# Fitting a nanobody to a Thermofilum DUF424 protein

The surface this nanobody covers is built mostly from strands, with a little helix and a few loop residues alongside. It belongs to a DUF424 family protein from Thermofilum, and it mixes aromatic and aliphatic side chains with polar and acidic ones.

Target sequence: MPASNFLVTEGEVSLILRVHREQGYTIVAICDKELLGRTIVQGDLQLHISEEFFAGDEVDAHDVREIAERISTADSVVAFGEKACKALQRIYPSVSEAVVTVGGVPHVQVFRTLIE

Starting nanobody: EVQLVESGGGLVQPGGSLRLSCAASGRTFGIATMGWFRQAPGKGRELVASINIYIGSTYYPDSVEGRFTISRDNAKRMVYLQMNSLRAEDTAVYYCAAKRGWSLTDDFDYWGQGTQVTVSS

All structures and binding effects described here are computed, and none is measured. Residues are numbered sequentially along each chain, without an antibody numbering scheme. Each variant makes one mutation in the running best, the top-ranked binder up to that point.

## 1. What does tyrosine in place of Thr58 do?

Thr58, in the binder's CDR2 loop, only grazes target Asp44, Leu45 and Gln46.

Prediction: The variant outperforms the starting design in silico and becomes the running best. Tyr58 lies against target Gln46 and hydrogen-bonds to it, so its longer reach probably helps. Elsewhere, binder Gly26 gains a backbone hydrogen bond to target Gln23.

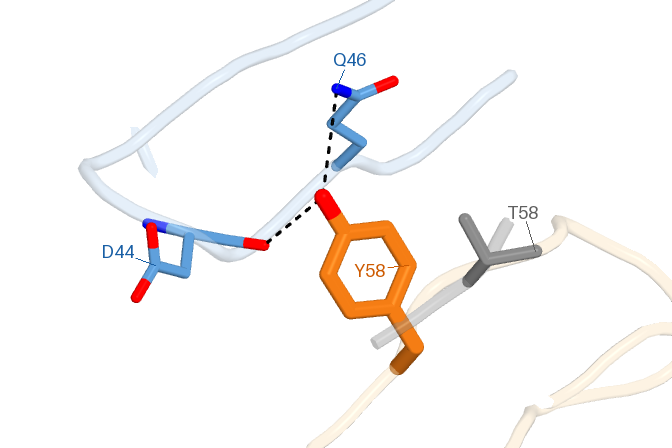
Tyrosine (orange) in place of Thr58 (gray), with target Asp44 and Gln46 (blue). These views use one predicted model apiece and draw its polar contacts as dashes; the description keeps to bonds found in a majority of the models.

## 2. How does leucine in place of Phe29 fare?

Phe29 in CDR1 rests against target His20, Arg21, Glu22, Gln23, Tyr25 and Ile27, and its backbone hydrogen-bonds to Gln23.

Prediction: It ranks lower, and Phe29 stays. The complex cannot be modelled reliably, but a smaller, purely hydrophobic side chain may give up the ring's broad contact while offering nothing in exchange.

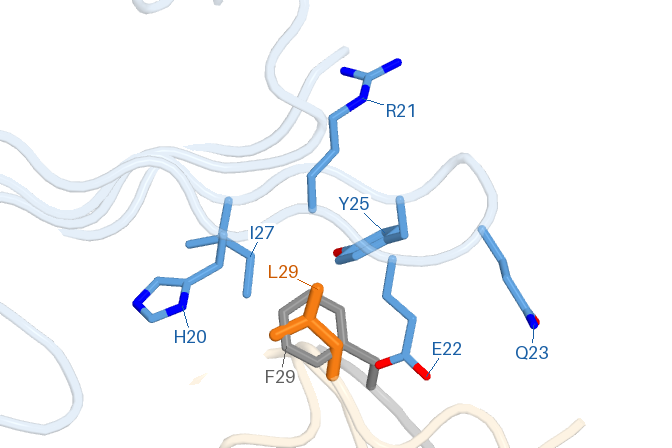
Leucine in place of Phe29, with target His20 through Gln23, Tyr25 and Ile27.

## 3. What about asparagine in place of Arg100?

Arg100 in CDR3 leans on target Tyr25 and Phe111 and makes a backbone hydrogen bond to Gln109.

Prediction: The ranking is about the same, so the running best stands. Asn100 loses target Tyr25 but keeps the backbone bond and the Phe111 contact, which seem sufficient in this design.

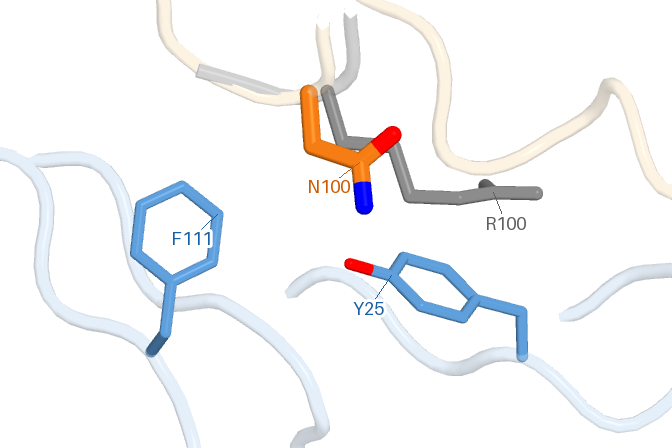
Asparagine in place of Arg100, with target Tyr25 and Phe111.

## 4. What follows from isoleucine in place of Tyr58?

The binder's Tyr58 meets target Gln46 through both packing and a hydrogen bond.

Prediction: The two designs are roughly level, and Tyr58 remains. Ile58 merely brushes target Leu45, so the contacts do not explain the tie.

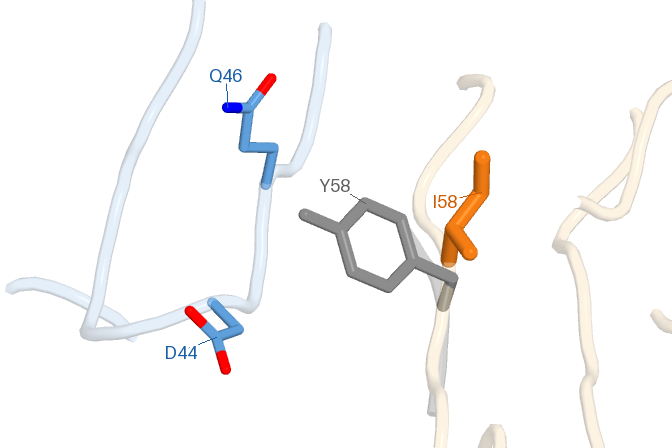
Isoleucine in place of Tyr58, with target Asp44 and Gln46.

## 5. Does arginine in place of Leu104 matter?

Leu104 in CDR3 makes only glancing contact with target Leu45.

Prediction: Computed affinity hardly moves, and the mutation is set aside. Arg104 touches the same residue just as lightly, suggesting a position exposed enough to tolerate a charge.

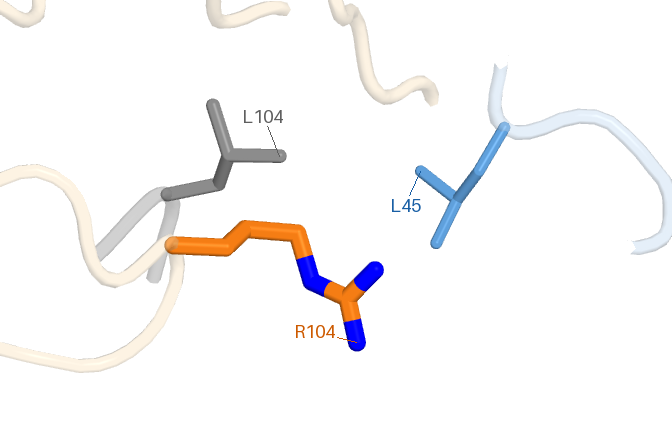
Arginine in place of Leu104, with target Leu45.

## 6. What happens with threonine in place of Gly26?

Gly26 in CDR1 hydrogen-bonds through its backbone to target Gln23.

Prediction: Modelled affinity falls sharply, so Gly26 is kept. No dependable binding pose emerges. Glycine allows backbone angles that a branched residue resists, and the loop may need that freedom.

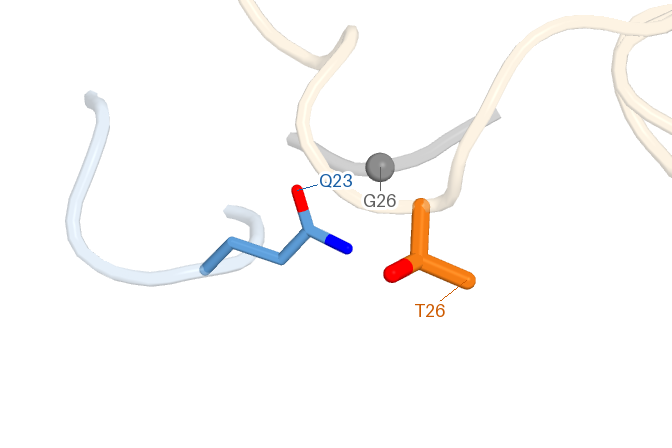
Threonine in place of Gly26, with target Gln23.

## 7. Where does glycine in place of Tyr54 rank?

Tyr54 in CDR2 sits against target Ile27 and Phe53.

Prediction: It ranks far lower and is dropped. The binder's placement becomes uncertain. Removing the ring plausibly uncovers two hydrophobic target side chains and loosens the loop as well.

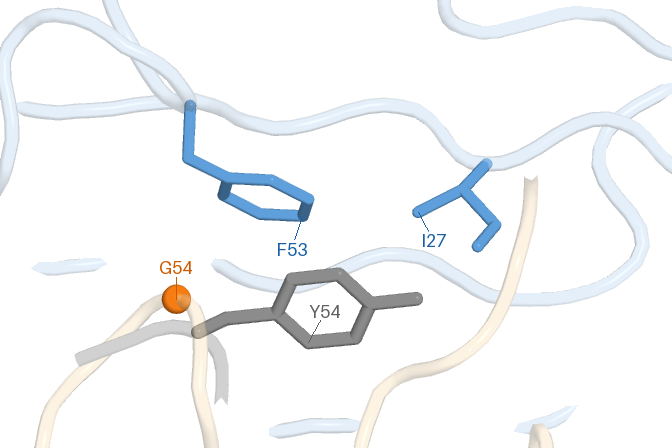
Glycine in place of Tyr54, with target Ile27 and Phe53.

## 8. How does leucine in place of Thr28 compare?

In the running best, the backbone of CDR1's Thr28 hydrogen-bonds to target Gln23.

Prediction: The variant is far inferior by the score, and Thr28 stays. There is no trustworthy pose to inspect. Leucine could in principle make the same backbone bond, so the small polar threonine may matter for loop shape.

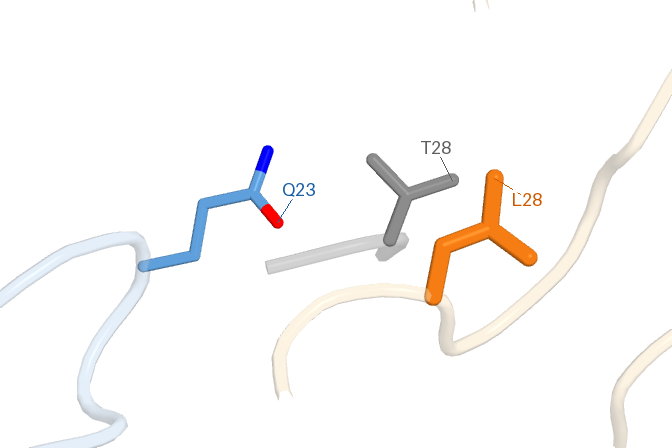
Leucine in place of Thr28, with target Gln23.

## 9. What comes of tyrosine in place of Gly101?

Gly101 in CDR3 lightly touches target Gln109 and Phe111.

Prediction: This variant underperforms heavily in silico and is discarded. Its binding geometry is unresolved. The flanking binder residues, Arg100 and Trp102, both make backbone bonds to target Gln109, so there may be no room for a ring between them.

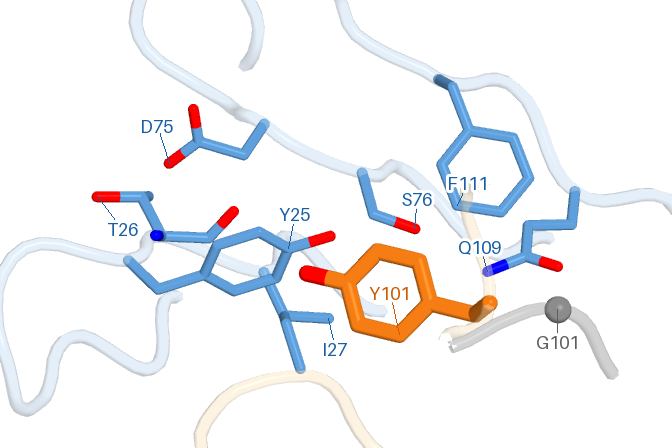
Tyrosine in place of Gly101, laid onto the earlier design's pose, with target residues including Tyr25, Ile27, Gln109 and Phe111.

## 10. What does leucine in place of Gly30 change?

Gly30 in CDR1 skims target Tyr25 and Ile27.

Prediction: The rank is essentially unchanged, and Gly30 is retained. Leu30 settles against target Tyr25, while CDR2 gains contact with target Ser50 and hydrogen bonds to His48 and Gln46. However, binder Gly26 and Thr28 lose their bonds to target Gln23, and binder Phe29 leaves target His20. The gains and losses may cancel.

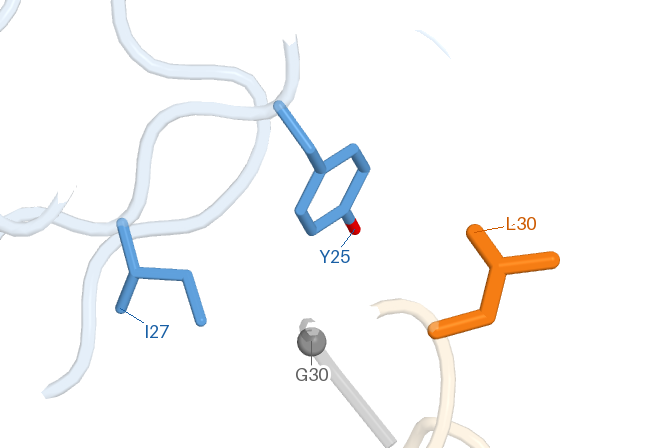
Leucine in place of Gly30, with target Tyr25 and Ile27.

## 11. How does tryptophan in place of Gly26 fare?

The binder's Gly26 still makes its backbone hydrogen bond to target Gln23.

Prediction: Expected affinity falls steeply, leaving the running best unchanged. No convincing pose is found. Two very different replacements now give the same result, which suggests that this loop depends on glycine's flexibility or small size.

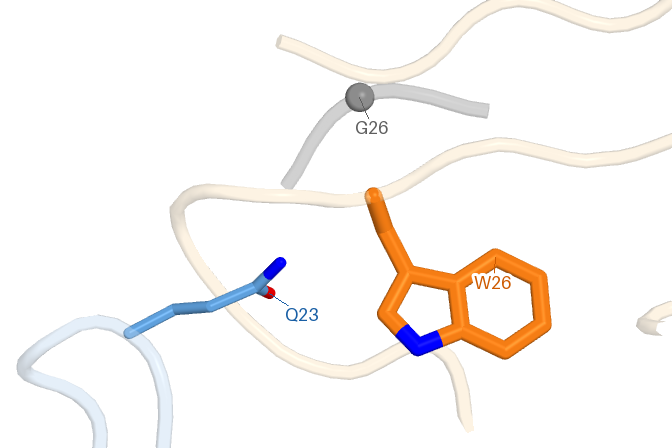
Tryptophan in place of Gly26, laid onto the earlier design's pose, with target Gln23.

## 12. What about glutamine in place of Phe29?

The binder's Phe29 spans target His20 through Gln23, Tyr25 and Ile27, with a backbone bond to Gln23.

Prediction: The variant ranks far higher and becomes the running best. Gln29 lies against target Glu22 and Tyr25 and hydrogen-bonds to Gln23. Target Glu22 gains hydrogen bonds from binder Tyr54 and the Gly30 backbone, and binder Ile55 reaches target Ser50. Binder Gly26 and Thr28 give up their bonds to target Gln23.

Leucine also removes the ring but ranks lower, so the likely advantage is polarity. An amide suits this polar edge and may let neighboring residues gather around the acidic group.

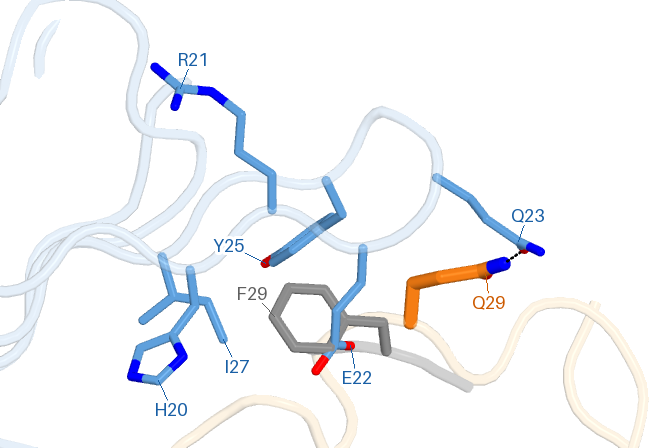
Glutamine in place of Phe29, with target His20 through Gln23, Tyr25 and Ile27.

## 13. What does asparagine in place of Arg100 do alongside Gln29?

The binder's Arg100 contacts target Tyr25 and Phe111, with its backbone bonded to Gln109.

Prediction: This time the mutation is far inferior by the score, and Arg100 stays. Asn100 keeps the same partners as in variant 3, but target Glu22 loses its contact with binder Gln29 and its bonds to binder Gly30 and Tyr54. Arginine may support that network through target Tyr25. The earlier design lacks those bonds, which could explain why it tolerates the same mutation.

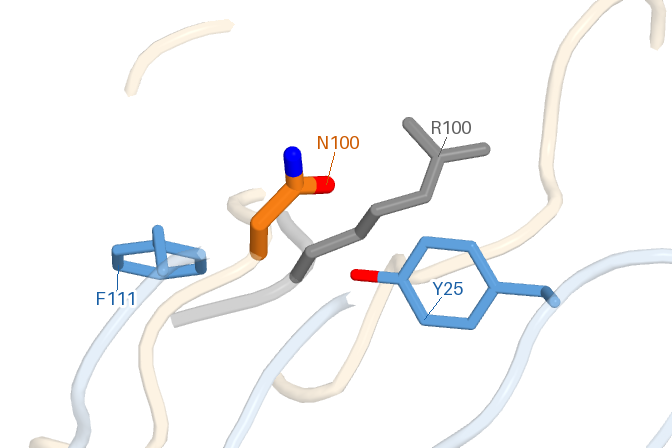
Asparagine in place of Arg100, with target Tyr25 and Phe111.

## 14. Where does isoleucine in place of Gly56 rank?

Gly56 in CDR2 has only faint contact with target His48.

Prediction: It ranks much lower and is not kept. Ile56 engages that histidine no more closely. Binder Ile55 trades target Ser50 for Leu47, and binder Gly30 and Tyr54 lose their bonds to target Glu22. A branched residue probably reshapes the loop, with effects that spread across the interface.

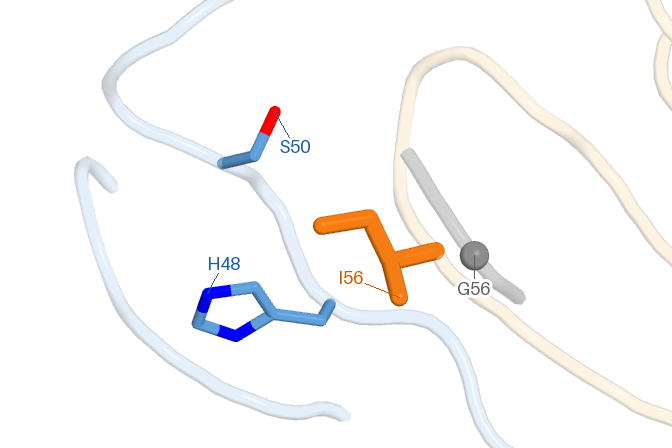
Isoleucine in place of Gly56, with target His48 and Ser50.

## 15. What happens with histidine in place of Ser57?

Ser57 in CDR2 nestles against target Leu47 and hydrogen-bonds to the backbone of His48.

Prediction: Computed affinity falls a long way, so Ser57 remains. The binder cannot be placed with confidence. A short hydroxyl group can reach a strand's backbone at close quarters, where a histidine ring probably does not fit.

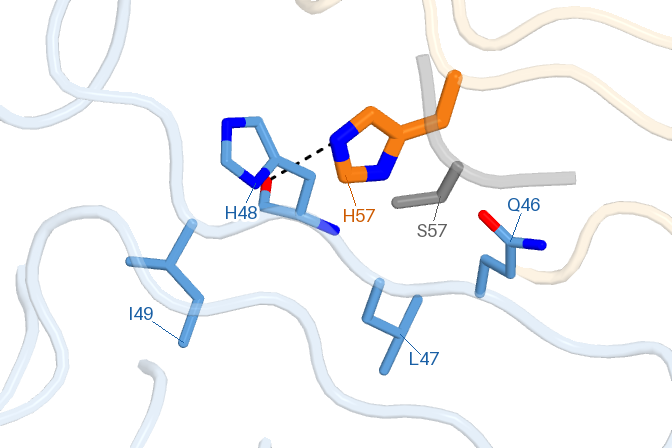
Histidine in place of Ser57, with target Gln46, Leu47, His48 and Ile49.

## 16. How does isoleucine in place of Tyr58 compare in this background?

The binder's Tyr58 rests on target Gln46 and hydrogen-bonds to it, both through its side chain and backbone to backbone.

Prediction: The variant underperforms in silico, and Tyr58 is kept. Ile58 only grazes target Asp44, Leu45 and Gln46. Binder Ser57 gains a bond to the target's Gln46 backbone, but binder Ile55 and Trp102 lose target Ser50 and Phe54, respectively. Tyrosine seems to steady more of the interface here than in variant 4.

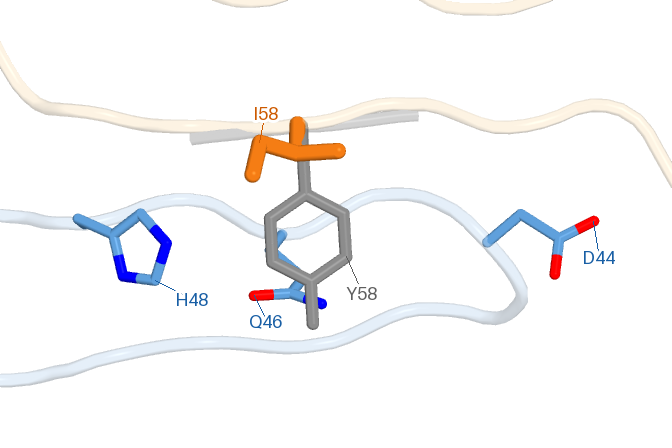
Isoleucine in place of Tyr58, with target Asp44, Gln46 and His48.

## 17. What follows from threonine in place of Ile55?

Ile55 in CDR2 presses against target Ser50, Phe53 and Phe54.

Prediction: Modelled affinity rises sharply, making this the running best. Thr55 keeps target Ser50 and Phe53 but loses Phe54, while binder Leu104 gains target Leu47. A smaller, more polar branched residue may sit more comfortably beside the serine, though the contacts alone do not explain so large a gain.

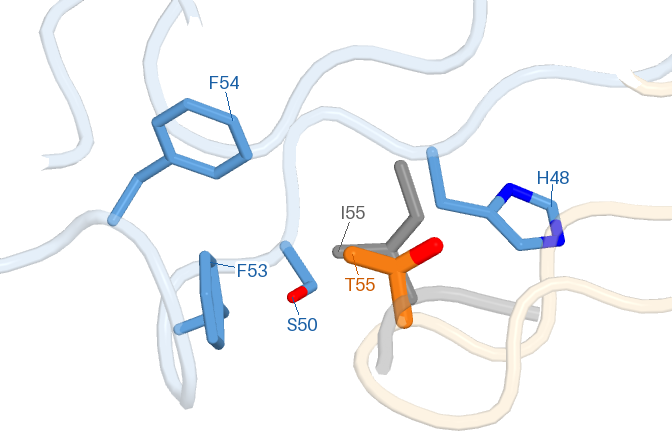
Threonine in place of Ile55, with target His48, Ser50, Phe53 and Phe54.

## 18. What does valine in place of Arg100 do?

The binder's Arg100 continues to touch target Tyr25 and Phe111 and to bond through its backbone to Gln109.

Prediction: The variant ranks lower, so Arg100 stays. Val100 holds target Gln109 and Phe111 but not Tyr25, and binder Gln29 and Gly30 lose their contacts with target Glu22. As in variant 13, a shorter side chain appears to leave that network less well supported.

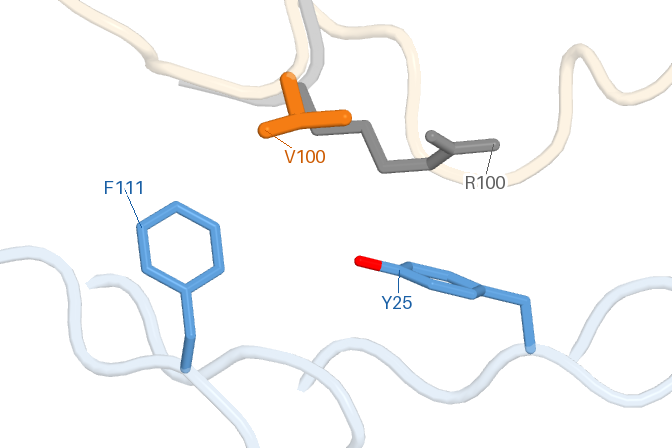
Valine in place of Arg100, with target Tyr25 and Phe111.

## The overall best design

Variant 17 finishes on top and ranks far higher than the start, with a confidently predicted interface. It carries glutamine in place of Phe29, threonine in place of Ile55 and tyrosine in place of Thr58.

Final sequence: EVQLVESGGGLVQPGGSLRLSCAASGRTQGIATMGWFRQAPGKGRELVASINIYTGSYYYPDSVEGRFTISRDNAKRMVYLQMNSLRAEDTAVYYCAAKRGWSLTDDFDYWGQGTQVTVSS

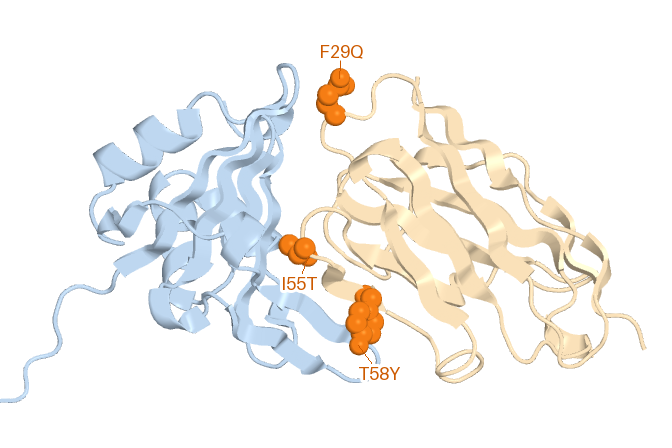
The whole final complex, with the target pale blue, the binder pale orange and the side chains that differ from the start as orange spheres.

## What this target wants from a binder

Around target Glu22 and Gln23, the predictions favor a polar network formed by binder Gln29, the Gly30 backbone and Tyr54, whose ring also covers target Ile27 and Phe53. With that network present, they prefer a long arginine at binder position 100, reaching target Tyr25.

Along the target's Gln46 to Ser50 stretch, they favor threonine at binder position 55, a small hydrogen-bonding serine at 57 and tyrosine at 58. Binder Trp102 covers the hydrophobic patch of target Phe53, Phe54, Val78 and Phe80. It looks central, although no variant tests it.

The predictions argue against adding bulk at binder Gly26, Gly56, Ser57 or Gly101, putting leucine at 28 or 29, or stripping the ring from Tyr54. Overall, they favor well-placed polar groups beside the aromatic contacts, with small residues kept where the loops appear to need them.